Nanobody design against a GspG domain protein

The nanobody covers a patch of short helices and loops on the type II secretion system protein GspG C-terminal domain-containing protein from Brevifollis gellanilyticus. This surface mixes acidic aspartates with nonpolar proline, alanine and methionine side chains. All structures here are computer models, and every effect on binding is calculated from them rather than measured.

Target sequence: MRDLQVALGHYRTEYNTWPDDPALATSDDVPAKVRGPLMDALLGNNPRSIMFFNPTNAEPGHSPGLVKEAGVSAMHDVWGSSYFLMLDMNGDGQVKNPERLPGAVPNPRAKPLGEFLPMLKAAFSAGPDRDPNTWADNITTWR

Starting nanobody: DVQLVESGGGLVQPGGSLRLSCAASESISSFSYMAWYRQGPGEQRELVAVITKGGRTLYADSVKGRFTISRDNAKNMVYLLMSNLRPEDTAVYYCNRSRRGPWGQGTQVTVSS

Folding the sequences together gives this model.
Amino acid sequence: MRDLQVALGHYRTEYNTWPDDPALATSDDVPAKVRGPLMDALLGNNPRSIMFFNPTNAEPGHSPGLVKEAGVSAMHDVWGSSYFLMLDMNGDGQVKNPERLPGAVPNPRAKPLGEFLPMLKAAFSAGPDRDPNTWADNITTWR
Amino acid sequence: DVQLVESGGGLVQPGGSLRLSCAASESISSFSYMAWYRQGPGEQRELVAVITKGGRTLYADSVKGRFTISRDNAKNMVYLLMSNLRPEDTAVYYCNRSRRGPWGQGTQVTVSS
Repeated sequence: MRDLQVALGHYRTEYNTWPDDPALATSDDVPAKVRGPLMDALLGNNPRSIMFFNPTNAEPGHSPGLVKEAGVSAMHDVWGSSYFLMLDMNGDGQVKNPERLPGAVPNPRAKPLGEFLPMLKAAFSAGPDRDPNTWADNITTWR
Repeated sequence: DVQLVESGGGLVQPGGSLRLSCAASESISSFSYMAWYRQGPGEQRELVAVITKGGRTLYADSVKGRFTISRDNAKNMVYLLMSNLRPEDTAVYYCNRSRRGPWGQGTQVTVSS
């Protein structure tokens, strides 16, 4: 997850924008899966052919990493779920806190955070239960 | 402060076609994406189509193959060409660069026999 965050940061520094993936359109408010054109762009399919990201292949139950799903590149956690991403697509310096989305079940052991996170990018894993909406076992970049 | 004005809606029969237009008050060439949304009676606003800065597109399954989003950066315009319209396409249609708003007044599309 940290290497993904670094890769996205470098991509934005190089191009002054996020990867050209229409599935990211609402990612400032709704989590996007880390897959498809987003991954292709980070892996070198971009105007300058830069490999921002060079993950190893995932080994289910052993290591997170790159997966091909029906010919589509994705990043999976060790439990086999896609990583999720929030991006500041509208340029206001923040992303919606996905812990505060409708249907989210909060982590009872975590202090509540605000409705928005003051960052350009945020990533998380659904953890062992493979449910991104139950926050007790989600692994985040902002906590 | 971007103003967005939707137009081109109307009453059409099933199977008909319409072309919606979205005029922006500022340059759209720097926006990461532009999108069309719609909201039917008593429904939540839903994403219909996306076009990215690089010209890639995404469509809701319910409209795929029937609707086409396009953009003209020189004119600051985004379009939605709707064909083979169905009664379930009846809604107010909105364009935006962000799901958070601000929203324009939208343009009403009514598909009725």

Numbering runs sequentially along each chain, without an antibody numbering scheme. At the start, the binder's CDR1 loop lies against target Ala25 and Met89, CDR2 against Asp20 and Pro22, and CDR3 against Thr26, Asp28, Asp29, Asn90, Asp92 and Phe116. Every change is made in the binder, and each variant is built from and compared with the template, the best design so far.

1. Problem: How does the starting design respond to S32L in CDR1, K53R in CDR2 and G101S in CDR3? Solution: The variant is predicted to bind better and becomes the template. Binder Ser32 only grazes target Thr17 and Met89, whereas leucine settles against Met89, a natural nonpolar pairing. Arg53 trades lysine's faint contact with target Asp20 for a hydrogen bond to Thr17. Position 101 makes no lasting contact either way. With all three changed together, none can claim the credit.

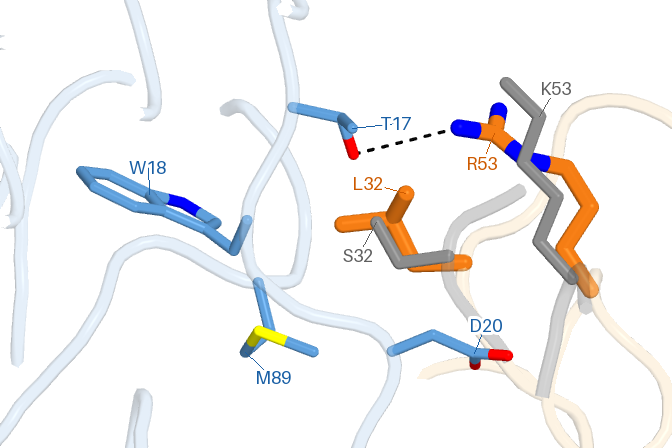
S32L and K53R near target Thr17, Trp18, Asp20 and Met89, with old side chains gray, new ones orange and target residues blue. Each close-up shows one of several predicted models, with close polar atoms joined by dashes; some don't hold up in repeat predictions, and the text doesn't count them.

2. Problem: What follows from S98T, which adds a methyl group in CDR3? Solution: The calculation disfavors it. Binder Ser98 hydrogen-bonds to target Asp28 and Asn90, while threonine still rests against Asn90 but forms neither bond. The branch may keep the hydroxyl from taking up serine's position.

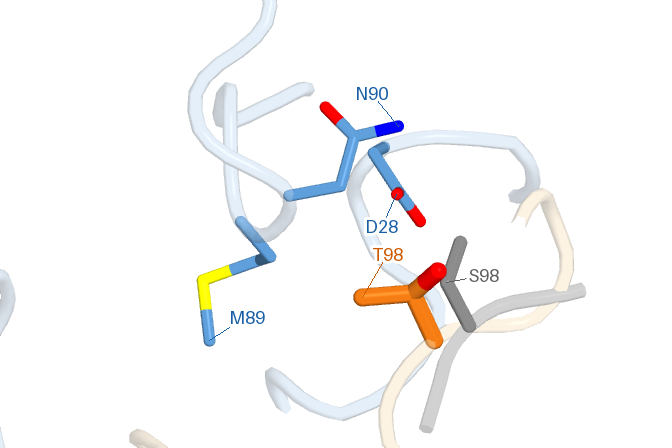
S98T beside target Asp28, Met89 and Asn90.

3. Problem: How does tryptophan fare in CDR2, as T52W? Solution: Predicted binding is far worse. In the template, binder Thr52 hydrogen-bonds to target Asp20 and lies against Pro22. The variant cannot be placed reliably on the target, plausibly because the large ring system has no room where a small hydroxyl side chain fits.

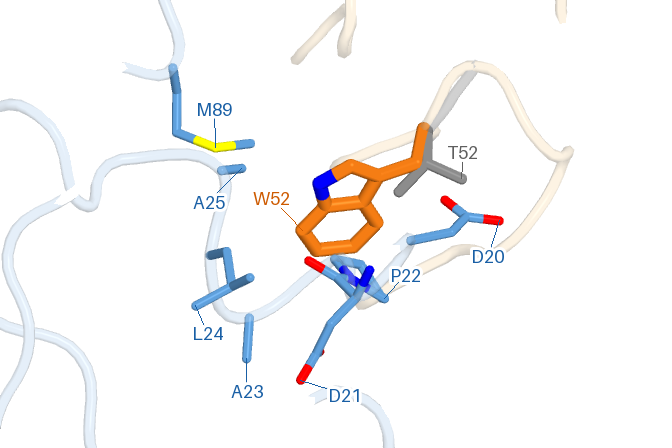
T52W laid onto the template's pose, with target Asp20, Asp21, Pro22 and Ala25.

4. Problem: What happens when Y33R, G54P and R99K alter all three CDRs? Solution: The combination is strongly disfavored by the calculation. In the template, binder Tyr33 covers target Ala25 and Met89, Gly54 skims Asp20, and Arg99 leans on Thr26 and Asp29. No dependable complex emerges for the variant. A charge between nonpolar residues or a proline stiffening CDR2 could be responsible, but the effects cannot be separated.

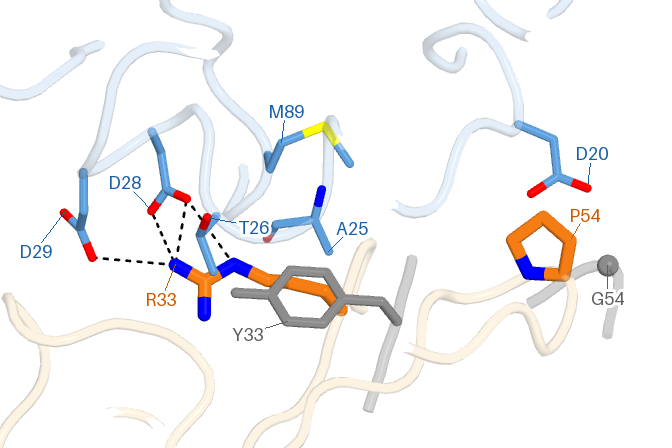
Y33R and G54P with target Asp20, Ala25, Thr26 and Met89.

5. Problem: What does S98I, a nonpolar change in CDR3, do? Solution: It is predicted to bind much worse, with no trustworthy binding mode. Isoleucine lacks the hydroxyl that binder Ser98 offers target Asp28 and Asn90, and it is bulkier. Since threonine keeps a hydroxyl and also loses ground, size or branching probably matters here.

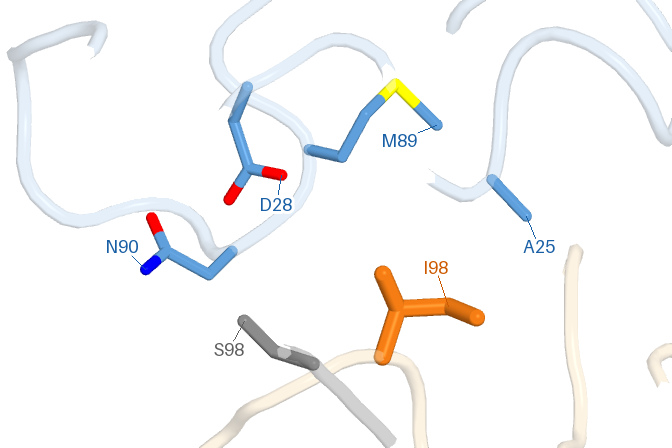
S98I near target Ala25, Asp28, Met89 and Asn90.

6. Problem: How does R56I in CDR2 compare with the template? Solution: The variant is predicted to bind worse. Isoleucine touches target Asp20 and Pro22 as arginine does, but loses the hydrogen bond to the Asp20 backbone. Binder Gly54 gains a backbone hydrogen bond to Asp20, apparently without making up for a nonpolar side chain beside this acid.

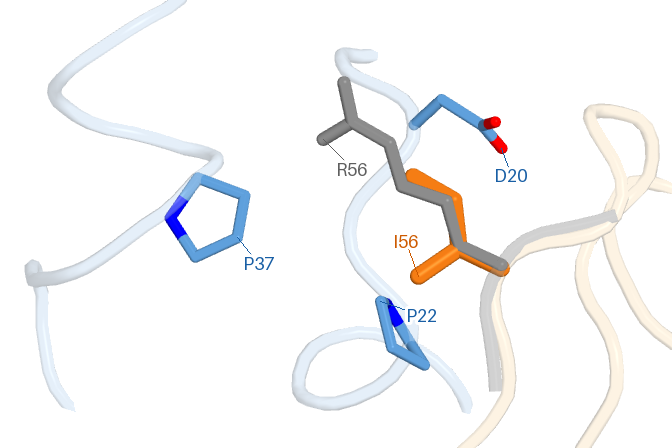
R56I with target Asp20, Pro22 and Pro37.

7. Problem: What is the effect of L58Y, an aromatic change at the end of CDR2? Solution: The calculation strongly disfavors it. Binder Leu58 rests on target Pro22 and Ala23 in a helix, and tyrosine reaches only Pro22. The rigid ring may fit this surface less well, though so small a difference in contacts hardly explains so large a drop.

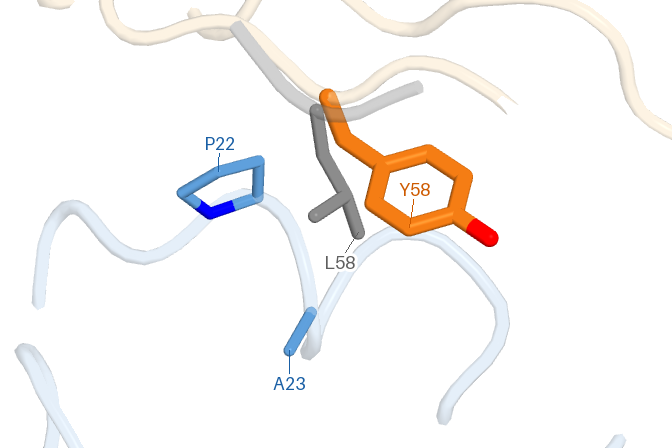
L58Y beside target Pro22 and Ala23.

8. Problem: What does the shorter, neutral side chain of R56N do in CDR2? Solution: Predicted binding is about the same, and the template keeps Arg56. Asparagine hydrogen-bonds to both the backbone and side chain of target Asp20 and stays against Pro22, while binder Gly54 also bonds to Asp20. Set beside isoleucine, this suggests that hydrogen bonding matters more here than positive charge.

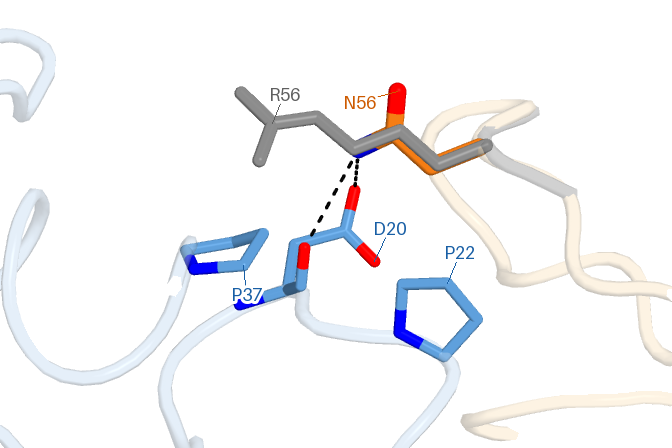
R56N with target Asp20, Pro22 and Pro37.

9. Problem: How do L32I and Y33F in CDR1 fare together with R99K in CDR3? Solution: The variant is predicted to bind far worse. Binder Ile32 keeps the contact with target Met89. Phe33 still covers Ala25 and Met89 but lacks tyrosine's hydrogen bond to the Ala25 backbone. Lys99 only brushes target Thr26 and Asp29, and binder Arg56 loses its bond to the Asp20 backbone. Chemically similar replacements can be costly together, though the main cause is unresolved.

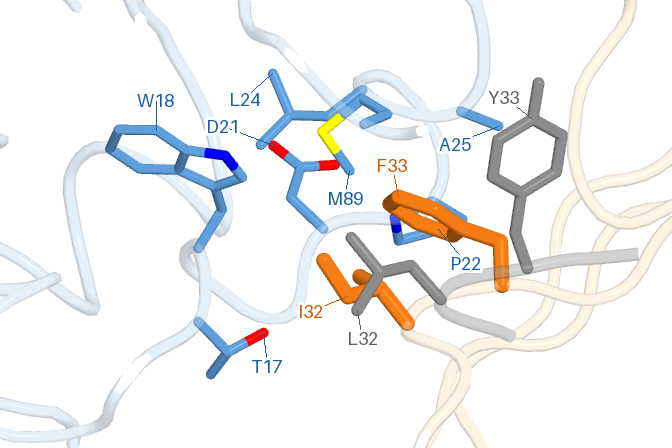
Y33F and L32I near target Trp18, Ala25 and Met89.

10. Problem: What results from Y33R, L58K and R99V, one in each CDR? Solution: The calculation strongly disfavors the set and finds no reliable complex. Positive charges replace binder Tyr33, over target Ala25 and Met89, and Leu58, over Pro22 and Ala23. Valine removes the arginine beside target Thr26 and Asp29. Each is a plausible chemical mismatch, but none is tested alone.

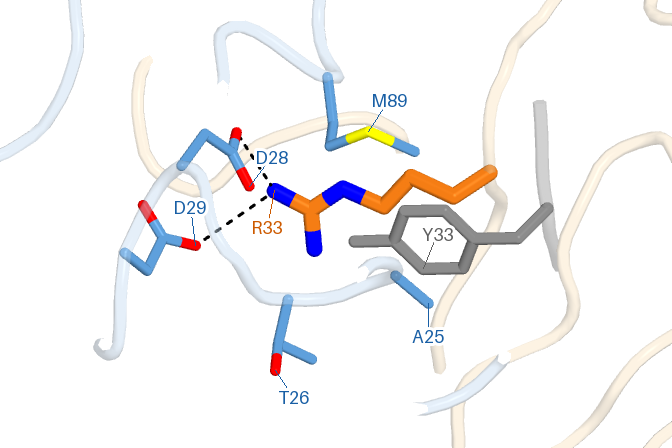
Y33R with target Ala25, Thr26, Asp28, Asp29 and Met89.

11. Problem: How does the design respond to trimming a CDR2 side chain with L58A? Solution: Predicted binding is worse. Alanine still touches target Pro22 but no longer Ala23, and presumably buries less nonpolar surface. With tyrosine also disfavored, leucine's intermediate size seems to suit this spot.

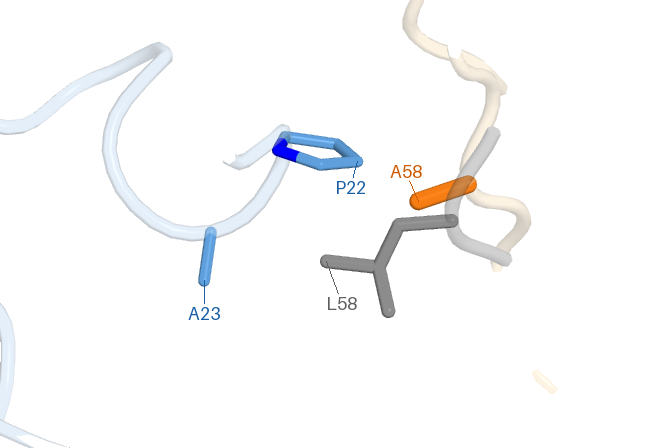
L58A beside target Pro22 and Ala23.

12. Problem: What happens when L32N places an amide in CDR1? Solution: The calculation finds little difference, so Leu32 stays. Asparagine preserves the contact with target Met89 and adds hydrogen bonds to Thr17 and the Met89 backbone. These may just repay the cost of taking a polar group out of water.

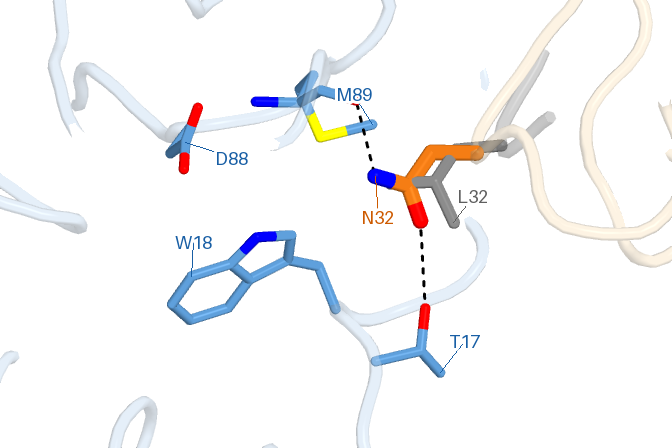
L32N near target Thr17, Trp18, Asp88 and Met89.

13. Problem: What does Y33V, a smaller side chain in CDR1, do? Solution: It is predicted to bind far better and becomes the template. Valine keeps the contacts with target Ala25 and Met89 while giving up the hydrogen bond to the Ala25 backbone. Binder Leu32 now reaches target Trp18, Thr52 reaches Asp21, and Gly54 bonds to Asp20 through its backbone. Removing the ring may let the loops seat more closely, outweighing losses that include binder Ser98's hydrogen bond to Asn90 and Arg100's salt bridge to Asp29.

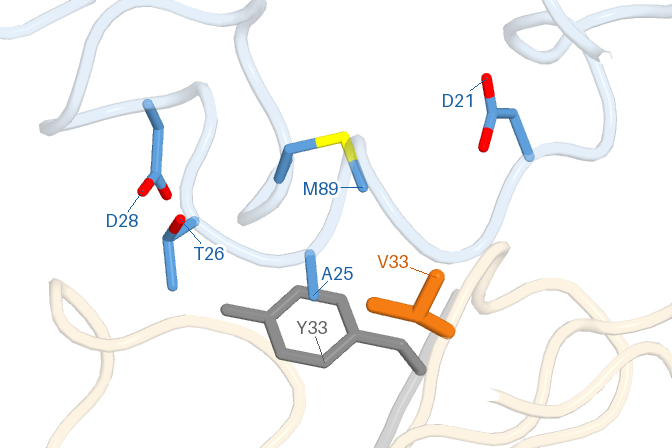
Y33V with target Asp21, Ala25, Thr26 and Met89.

14. Problem: How does the new template take L32A, L58R and R99F, spread across the CDRs? Solution: The variant is strongly disfavored by the calculation. Binder Ala32 keeps target Trp18 and bonds to Thr17 through its backbone, but loses Met89. Arg58 sets a charged side chain against target Pro22. Phe99 gains a backbone hydrogen bond with target Ala25 but cannot form arginine's salt bridge to Asp29. New hydrogen bonds do not rescue the set, and the blame cannot be divided.

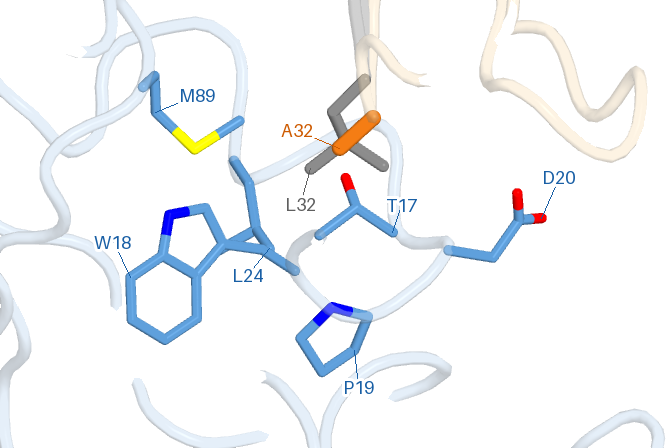
L32A near target Thr17, Trp18 and Met89.

15. Problem: What follows from V33Y in CDR1, V50D in CDR2 and S101T in CDR3? Solution: Predicted binding falls sharply, and the binder's placement becomes uncertain. In the template, binder Val33 meets target Ala25 and Met89, Val50 meets Pro22 and Ala25, and Ser101 just grazes Asn90. Tyrosine reverses a favorable change, and aspartate brings negative charge to a nonpolar spot on an acidic surface. Both may contribute.

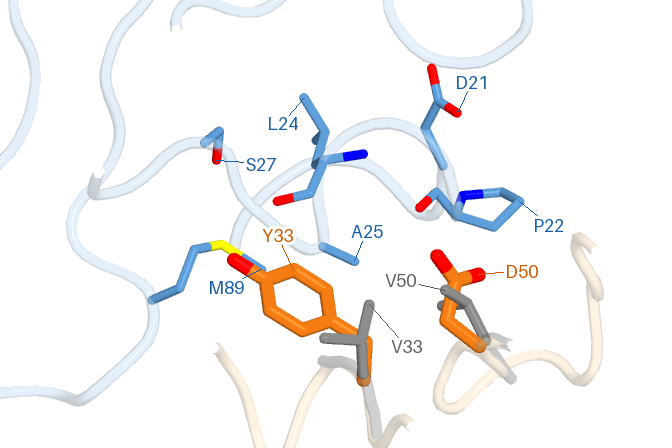
V33Y and V50D laid onto the template's pose, with target Pro22, Ala25 and Met89.

16. Problem: How do L32S and V33Y in CDR1 fare with R56S in CDR2? Solution: This variant is predicted to bind much worse. Binder Ser32 bonds to target Thr17 but leaves Trp18 and Met89, while Tyr33 recovers its bond to the Ala25 backbone. Ser56 bonds to the side chain of target Asp20 instead of its backbone. The Thr52 and Gly54 contacts gained with valine disappear, so the returning ring is a likely contributor, and the serines' share is unknown.

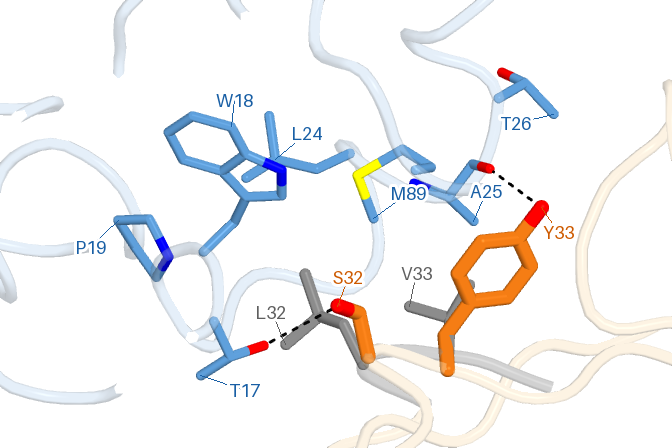
L32S and V33Y near target Thr17, Trp18, Ala25 and Met89.

17. Problem: What is the effect of R100A in CDR3? Solution: The calculation disfavors it by a wide margin. Binder Arg100 lies along target Asp28, Asp29 and Phe116, forms a salt bridge with Asp92, and hydrogen-bonds to Asn90 and the Gln94 backbone. Alanine touches only Asp28, and binder Arg97 also loses its bond to the Met89 backbone. Arginine's reach and charge appear to anchor CDR3 among these acidic loops.

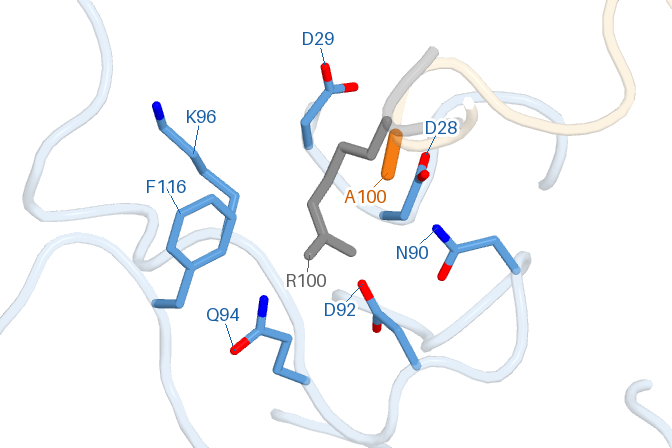
R100A with target Asp28, Asp29, Asn90, Asp92, Gln94 and Phe116.

18. Problem: What does T52R, a positive charge in CDR2, do? Solution: Predicted binding is far worse, and no credible complex forms in the model. Binder Thr52 hydrogen-bonds to target Asp20 and nestles against Asp21 and Pro22. Arginine complements the acids in charge but, like tryptophan, is probably too large.

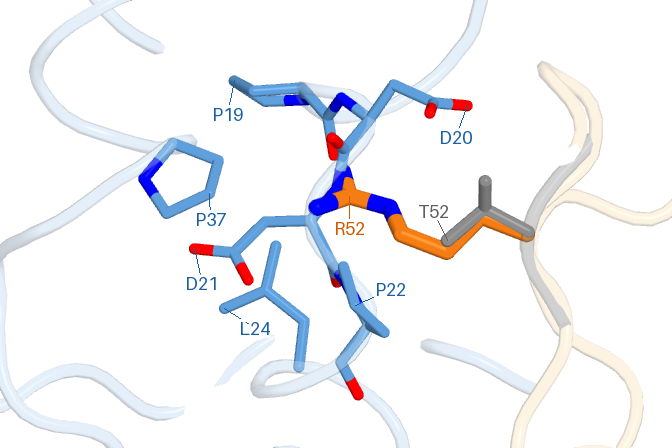
T52R laid onto the template's pose, with target Asp20, Asp21 and Pro22.

The best design overall is variant 13, which carries S32L, Y33V, K53R and G101S. It is predicted to bind far better than the starting nanobody, with a confidently modelled interface.

Final nanobody: DVQLVESGGGLVQPGGSLRLSCAASESISSFLVMAWYRQGPGEQRELVAVITRGGRTLYADSVKGRFTISRDNAKNMVYLLMSNLRPEDTAVYYCNRSRRSPWGQGTQVTVSS

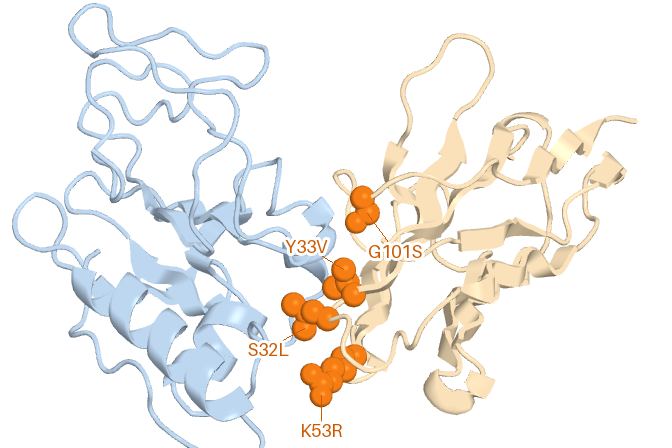
The final complex, with the target pale blue, the binder pale orange and side chains that differ from the start as orange spheres.

Against this target, the predictions favor compact nonpolar side chains over Pro22, Ala25 and Met89. Valine at binder position 33 gives the clearest gain, Leu58 outperforms both alanine and tyrosine, and Val50 covers the same helix, though it is never changed alone. Position 32 contacts target Met89, and leucine and asparagine do about equally well there while Tyr33 is present.

Around target Asp20, the predictions favor a small hydrogen-bonding side chain, threonine, at binder position 52 and a polar one, arginine or asparagine, at 56. In CDR3 they favor a small, unbranched serine at 98 and arginine at 100, reaching target Asp92 and Phe116. Binder Arg97 bonds to the backbone of target Met89 and Asn90, and Arg99 pairs with Asp29, although neither is tested alone.

The calculations argue against bulk at binder positions 52 and 98, tyrosine at 33 or 58, isoleucine at 56 and shortening Arg100 to alanine. Charges at 33, 50 or 58 also look unfavorable, but that evidence comes only from combined changes.